Designing a nanobody against a CarD-like protein from Coriobacteriaceae

How can one binder suit a surface that is greasy in one place and charged in the next? The target, a CarD-like/TRCF RNAP-interacting domain-containing protein from Coriobacteriaceae, poses this problem. Its site combines strands bearing methionine and tyrosine with helices rich in lysine, arginine and glutamate.

The target sequence is: MFSIGEHIIHPGQGVCTVMGYEDAPSPMIILEAKHGHAKTRMMYPVAQQDRLHTCISREVAERLLDDYDEIEVDPFTERNSSLEETYFKKQLKYGAPQTIRVAKTMRQRIRDAEAQDKKPSSYYTRVLKEAHRRALEELAVALECTEDDIEERLAQIDPSFN

The starting binder, a nanobody of 123 residues, is: QLQLQESGPGLVKPSETLSLTCTVSGGSVIDLNYFWSWIRQPPGKGLEWIGHIYFGASLTYNPSLENRVTISVDTSKNQFSLKLSSVTAADTAVYYCARHDDLNVDPLDFDYRGQGTLVTVSS

In silico complex, binder last:
């Protein structure tokens, strides 16, 4: 069982906080997600808590940032763009480092399309936005700072990040 | 081909519980990529999101309704259901079940919707 106040990765929402537990009619975890100023309250069955996991540690977060340049883009391709999008959406659900890798991959594919004077596939931008959001949230929690602090630090490491 | 079909009583008495079921075919209610939602439209008004279930487990409700709403899933029948308790005439609406992309934060920006079913709350 997770502790109240603990930060966990929810596959649909990214970083959530454990707010408490309710027993009605079965044991439920009460989770809260924050997206900017908006808050979303969720209930999650205790019986299925193995589908959830904790945010990365400060040590892991620092290592990911220190080794950022060594995170390789994902070469996965698929003729059907819907299947390709599904693959990358699945990678997002596990948190860091997958969110960072997906973000790097989507930025590279956008740059490659623009270098060929082509319009990037719309899913690249959609997936990039979510990967970026999830990565900032988790790193900020792990490093006990703001998402703006993380965004600034990443922009120094990778000027193309934004 | 994905299809969503609402079913349930079209008439509910005040103070009782509205109960609807959505049968999904051509897709899975436990698909990680989608939220499965209940939405309603009162006569002459816009759409109102009621809540959704994600991955057969995670429940999110509209805060204005959350003390009266229960959403559940039956994975063996590939169905999800709505119960809305203590109904009044204000709960008269066309009710829809819907699917939307989990990357989309707008609860009303769905990609598939059922045909809808009118539920009237009347004595």
């Amino acid at each position: 069982m997770f502790s109240i106040g603990e930060h966990i990765i929810h596959p649909g929402q990214g970083v959530c906080t454990v707010m408490g537990y309710e027993d009605a009619p079965s044991p439920m975890i009460i989770l809260e997600a924050k997206h900017g100023h908006a808050k979303t309250r969720m209930m999650y069955p205790v019986a299925q808590q193995d589908r959830l996991h904790t945010c990365i540690s400060r040590e892991v977060a620092e290592r990911l940032l220190d080794d950022y340049d060594e995170i390789e883009v994902d070469p996965f391709t698929e003729r059907n763009s819907s299947l390709e999008e599904t693959y990358f959406k699945k990678q997002l659900k596990y948190g860091a480092p997958q969110t960072i890798r997906v973000a790097k991959t989507m930025r590279q594919r956008i740059r490659d399309a623009e270098a060929q004077d082509k319009k990037p596939s719309s899913y690249y931008t959609r997936v990039l936005k979510e990967a970026h959001r999830r990565a900032l949230e988790e790193l900020a929690v792990a490093l006990e700072c703001t998402e703006d602090d993380i965004e600034e630090r990443l922009a120094q490491i990778d000027p193309s990040f934004n | 081909q994905l299809q969503l079909q609402e079913s349930g009583p079209g008439l509910v008495k005040p103070s009782e519980t509205l109960s609807l079921t959505c049968t999904v075919s051509g897709g899975s209610v436990i698909d990680l990529n989608y939220f499965w939602s209940w939405i309603r439209q009162p006569p002459g008004k816009g759409l109102e999101w009621i809540g959704h279930i994600y991955f057969g487990a995670s429940l999110t409700y509209n805060p204005s309704l959350e003390n009266r709403v229960t959403i559940s899933v039956d994975t063996s029948k590939n169905q999800f259901s709505l119960k809305l308790s203590s109904v009044t005439a204000a709960d008269t609406a066309v009710y829809y079940c819907a699917r939307h992309d989990d990357l989309n934060v707008d609860p009303l920006d769905f990609d598939y919707r059922g045909q809808g079913t009118l539920v009237t709350v009347s004595s």

All structures and outcomes here are computed predictions, and none comes from an experiment. Residues are numbered sequentially along each chain, not by an antibody scheme. Each step makes one or more swaps in the parent, the best binder so far, whose binding loops are called CDR1, CDR2 and CDR3.

1. In CDR2, A57 rests against target Y44 and P45, and T60 against target M42. True or false: A57→G with T60→I would impair recognition? True, predicted recognition is impaired, and the parent stays. The variant cannot be placed on the target with confidence, so contacts offer no explanation, and this step alone cannot assign blame to either swap.

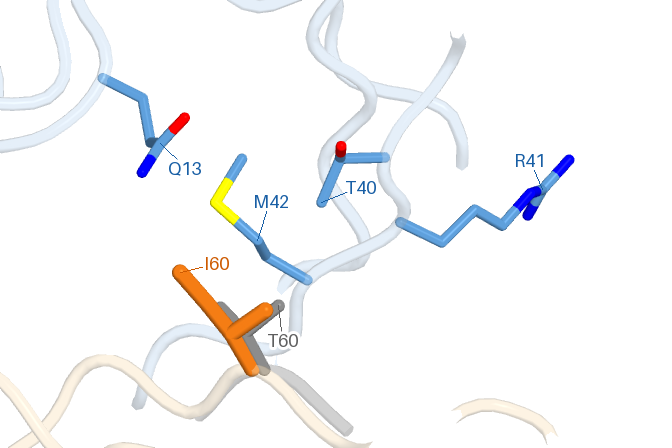
T60→I near target T40, R41 and M42, with the old side chain gray, the new one orange and target residues blue. Each close-up shows one of several predicted models, with close polar atoms joined by dashes; the discussion ignores those that don't recur across predictions.

2. S58 in CDR2 hydrogen-bonds to target H10 and nestles against H10 and Y44. If the parent acquires S58→G, which way would binding move? Downward, the prediction says, so serine stays. No reliable bound arrangement emerges. Glycine removes the hydroxyl and loosens the backbone, either of which could account for the loss.

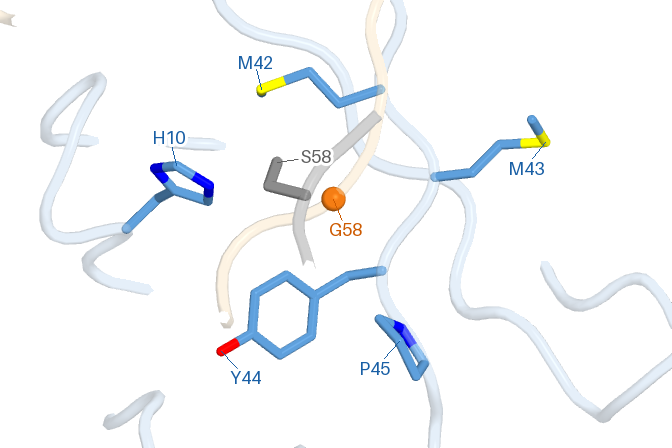
S58→G laid onto the parent's pose, near target H10, M42 and Y44.

3. L59 in CDR2 touches target M43, and their backbones share a hydrogen bond. How does predicted affinity respond to L59→V? It holds about steady, and the parent is kept. Valine preserves both interactions, which suggests that a smaller aliphatic side chain can do much the same job.

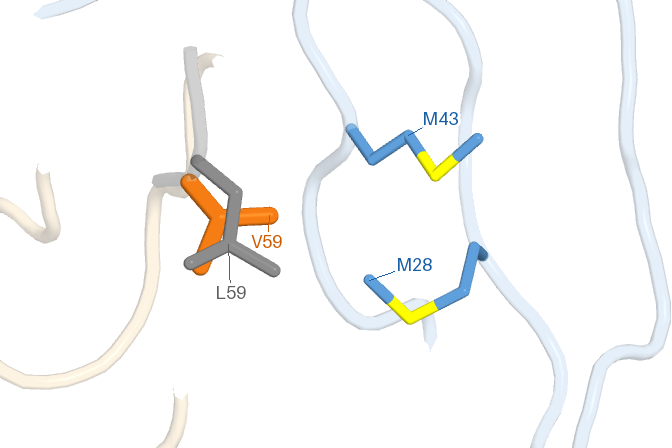
L59→V beside target M28 and M43.

4. The swap L59→I replaces the same leucine, with its backbone bond and packing against target M43. What is its impact on the bound state? The modelled bound state is stabilised, and this variant becomes the parent. I59 keeps the backbone bond but no longer packs against M43, so the contacts do not explain the gain. Isoleucine's preference for an extended backbone might help, though valine shares that preference and brings no benefit.

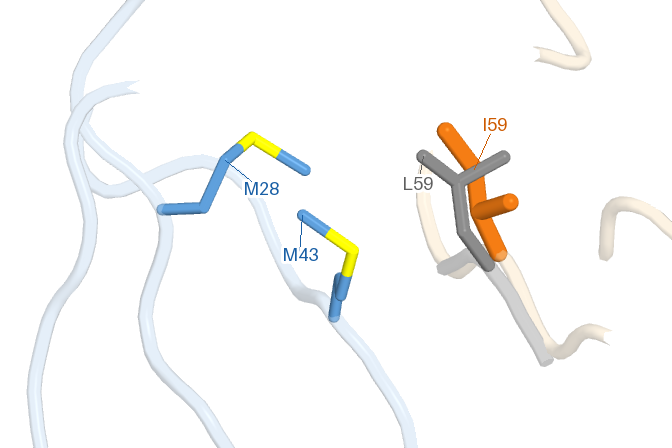
L59→I beside target M28 and M43.

5. L32 in CDR1 leans on target K93, while I59 holds the backbone bond to target M43. True or false: L32→D with I59→L would impair recognition? False; predicted recognition improves, and both swaps carry forward. D32 forms a salt bridge with target K90, touches K93 and makes a backbone hydrogen bond with it. L59 regains its packing against M43. This new parent differs from the start only by D32, so aspartate earns the gain over the start, probably by complementing the lysines' positive charge.

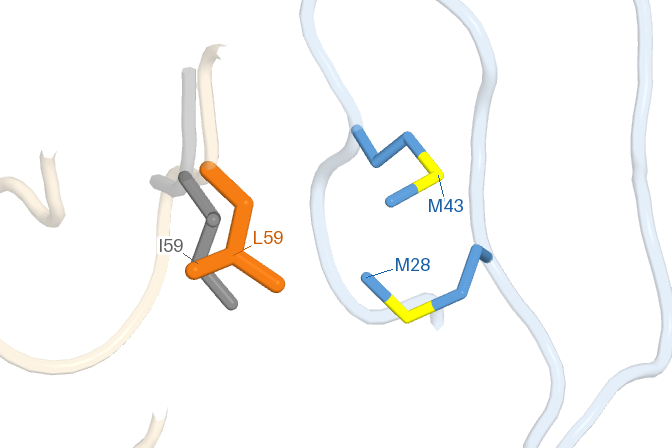
I59→L beside target M28 and M43.

6. L59 again lies against target M43, bonded backbone to backbone. Supposing the parent takes on L59→Y, where would binding go? Sharply downward in the prediction, so leucine stays. Tyrosine keeps the backbone bond and reaches target M28. However, binder F55 loses its backbone hydrogen bond with target R51, A57 leaves target Y44, and Y61 leaves target M43. The large ring seems to unseat neighbouring parts of CDR2.

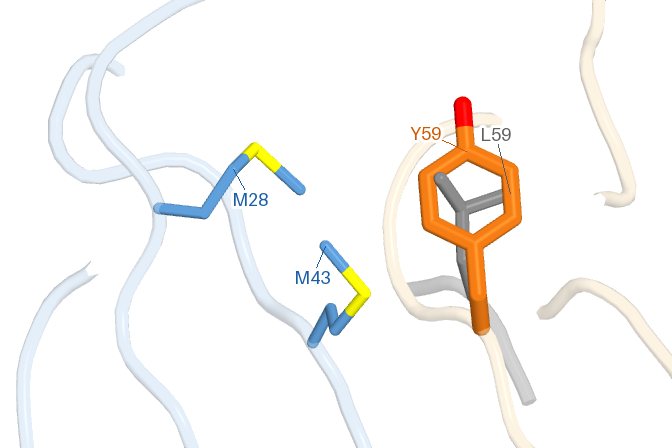
L59→Y beside target M28 and M43.

7. V105 in CDR3 makes no lasting contact with the target. What change in predicted affinity follows V105→H? Predicted affinity rises, and H105 joins the parent. Histidine hydrogen-bonds to target E130 and R133 and lies against E130, while binder L103 gains contact with target R126. A longer, polar side chain apparently engages charged helix residues that valine cannot.

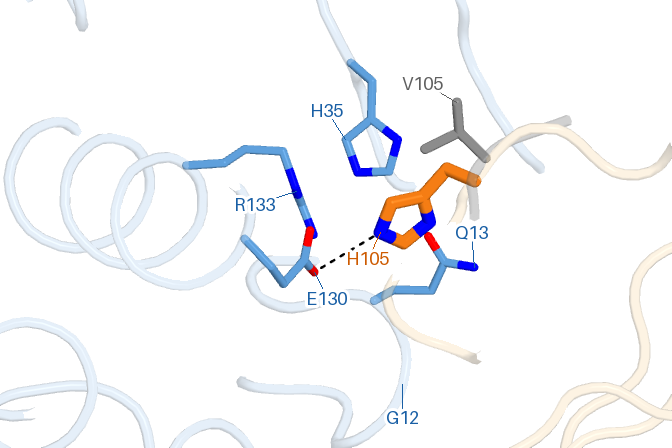
V105→H near target Q13, E130 and R133.

8. S58 sits against target H10 and Y44, hydrogen-bonded to the histidine. How would you characterise the effect of S58→E on the bound state? The computed bound state is greatly destabilised, and the swap is dropped. Glutamate keeps those contacts and adds target M42, but distant contacts change. Binder D32 trades target K90 and K93 for a salt bridge with target R51, and N33 loses its backbone bond with target K89. Fitting a long, charged side chain here probably shifts the whole binder.

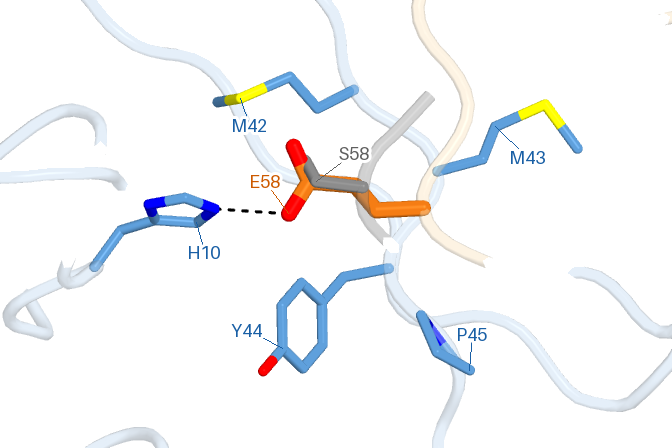
S58→E near target H10, M42 and Y44.

9. In CDR2, Y54 covers target H10, P11 and G12 and hydrogen-bonds to target K93. F55 lies along target R51 and makes a backbone hydrogen bond with it. Is it true that Y54→R with F55→L would impair recognition? Yes, predicted recognition is severely impaired, and the parent stands. The variant has no dependable placement. Losing both rings may cost packing, and arginine may be repelled by target K93, but the swaps cannot be judged separately.

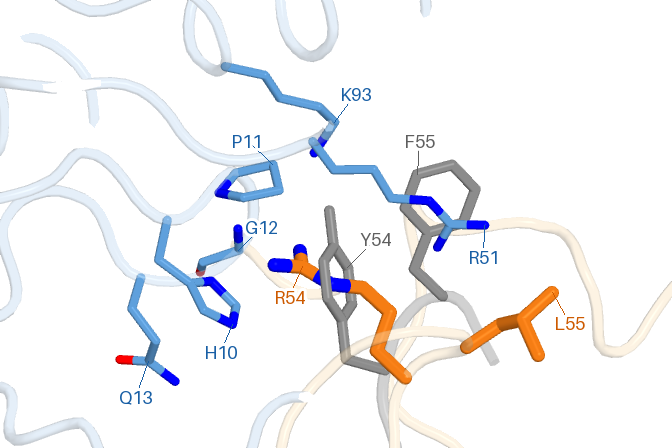
Y54→R and F55→L laid onto the parent's pose, near target H10, P11, G12, R51 and K93.

10. L59→N puts a small amide in place of the leucine that touches and backbone-bonds to target M43. In which direction would binding move? Predicted binding moves far downward, so the parent is unchanged. The backbone bond survives, but neither N59 nor binder Y61 packs against M43, and F55 loses its bond with target R51. A polar amide is probably a poor partner for the greasy methionine.

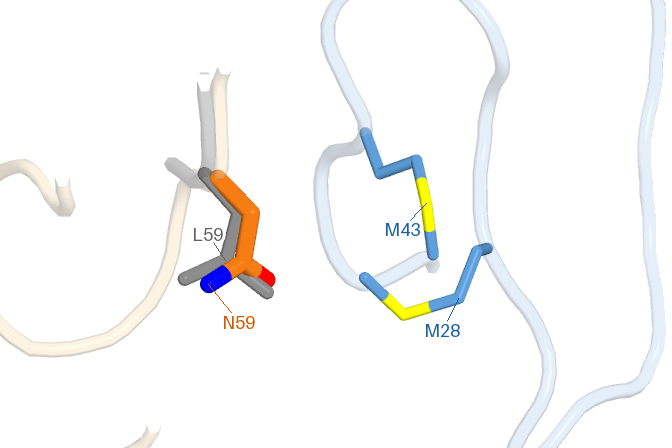
L59→N beside target M28 and M43.

11. A57→G, now on its own, removes the methyl group next to target Y44 and P45. What happens to predicted affinity? It stays about level, and the parent keeps alanine. Glycine only grazes target M28, M43, P45 and Q48, so the methyl's packing appears dispensable. This casts suspicion on T60→I, or on the combination, in step 1, although the parent there is different.

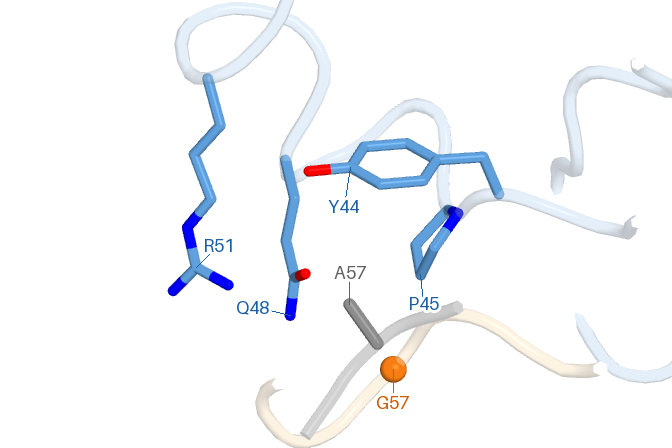
A57→G near target Y44, P45 and Q48.

12. In CDR1, N33 touches target K89 and makes a backbone hydrogen bond with it, while F35 rests on target G12. What do N33→Q and F35→Y together do to the bound state? The predicted bound state is stabilised, and both enter the parent. Q33 keeps the backbone bond and reaches target T86, touching it and hydrogen-bonding to it. Y35 hydrogen-bonds to target Q13 and the backbone of G12. Binder H105 loses its bond to target R133, but the added reach and hydroxyl plausibly outweigh that. Neither swap can be credited alone.

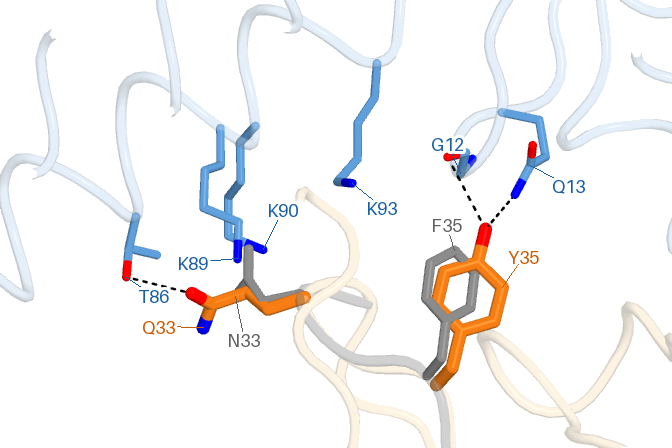
N33→Q and F35→Y near target G12, Q13, T86 and K89.

13. Binder L59 and Y61 both press against target M43, with L59 also supplying the backbone bond. True or false: L59→Y with Y61→T would impair recognition? True, and by a wide predicted margin, so neither is kept. Y59 holds the backbone bond and touches target M28 and M43, but T61 finds no stable contact. Framework residue E66 of the binder also loses its salt bridge with target R41. Shrinking the neighbour does not appear to rescue tyrosine at 59.

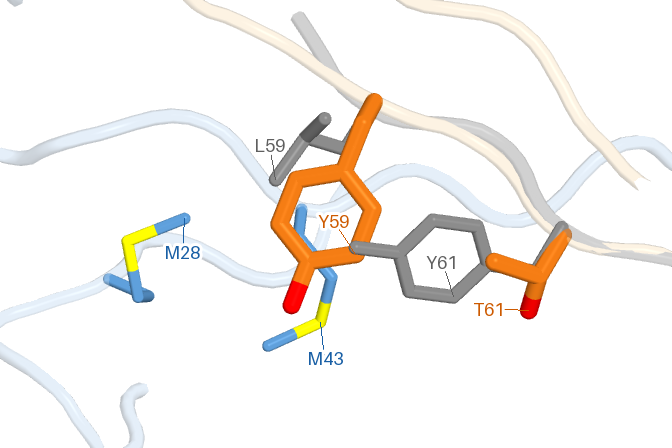
L59→Y and Y61→T beside target M28 and M43.

14. Q33 bonds with target T86 and K89, and L103 in CDR3 fits among target K89, R126, V127 and E130. Were the parent to acquire Q33→D and L103→Q, where would binding head? Steeply downward, as modelled, and the parent stays. D33 gives up the glutamine's contacts for a salt bridge with target K90, while Q103 retains only K89 and E130. The new charge pair seemingly cannot repay the lost hydrogen bonds and nonpolar packing, though each swap's share is unknown.

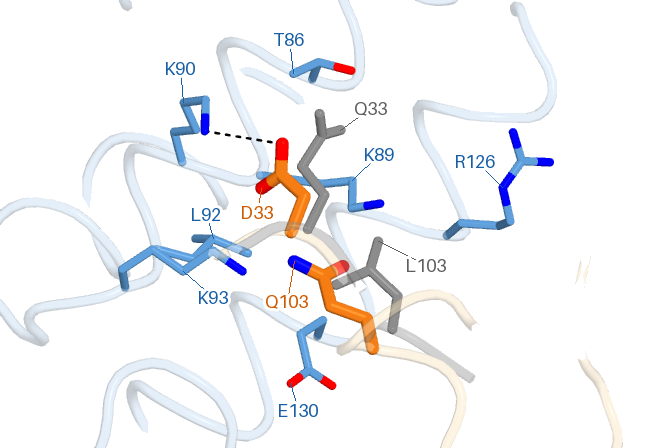
Q33→D and L103→Q near target T86, K89, K90, R126 and E130.

15. D32 pairs with target K90 and holds K93, while F55 has its packing and backbone bond with target R51. How would you describe predicted affinity after D32→W and F55→L? It falls a long way, and both swaps are discarded. W32 spreads over target T86, K89, K90 and K93 without a salt bridge, and binder Q33 loses its packing with T86 and its backbone bond with K89. L55 merely brushes target P11, Q48 and R51. Lost charge pairing, crowding in CDR1 and the missing ring at 55 could each contribute.

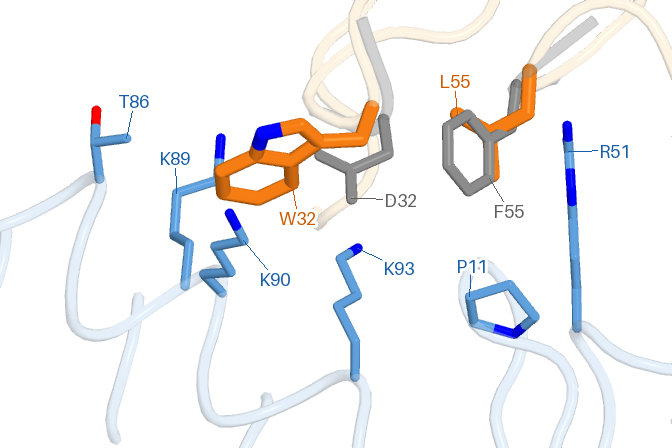
D32→W and F55→L near target R51, T86, K89, K90 and K93.

16. L59→H places a polar ring where leucine meets target M43 through both packing and a backbone bond. How does the bound state fare? It is strongly destabilised in the prediction, and leucine remains. Histidine keeps both interactions, so the contacts do not explain the drop. A preference for aliphatic side chains would fit every variant tried at this position.

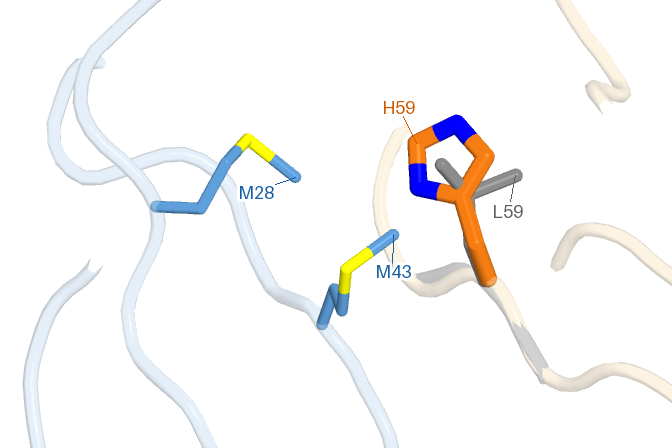
L59→H beside target M28 and M43.

The best design overall comes from step 12 and differs from the start by L32→D, N33→Q, F35→Y and V105→H. It is predicted to bind far better than the start, and its interface is modelled with confidence.

Its sequence is: QLQLQESGPGLVKPSETLSLTCTVSGGSVIDDQYYWSWIRQPPGKGLEWIGHIYFGASLTYNPSLENRVTISVDTSKNQFSLKLSSVTAADTAVYYCARHDDLNHDPLDFDYRGQGTLVTVSS

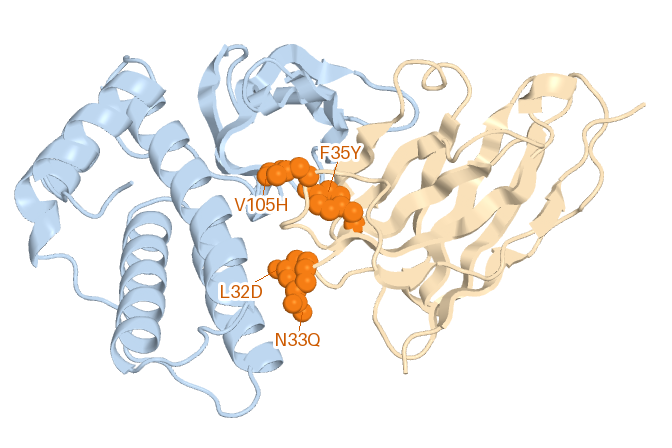
The whole final complex, with the target pale blue, the binder pale orange and side chains that differ from the start as orange spheres.

What, then, does this target want from a binder? Along its helices, the predictions favor acidic partners for the lysines: binder D32 for target K90, D101 for K89, and D102 for K89 and K93. The favored designs also keep nonpolar L103 against the helices and combine Q33 with Y35 to hydrogen-bond to target T86, G12 and Q13. Histidine is preferred to valine at binder position 105, although its contacts are not a steady feature of the final interface.

Along the target's strands, the predictions favor a close-fitting CDR2. That means small, polar S58 at target H10, and leucine or isoleucine at 59 for the backbone pairing with target M43, with valine tolerated. The favored designs retain aromatic Y54, F55 and Y61, along with T60 and the salt bridge from E66 to target R41, though the evidence for these comes only from paired swaps. Position 57 accepts alanine or glycine.

The predictions argue against glycine or glutamate at binder position 58, polar or aromatic side chains at 59, and swaps that add a local contact while dislodging the binder's hold across the rest of the site.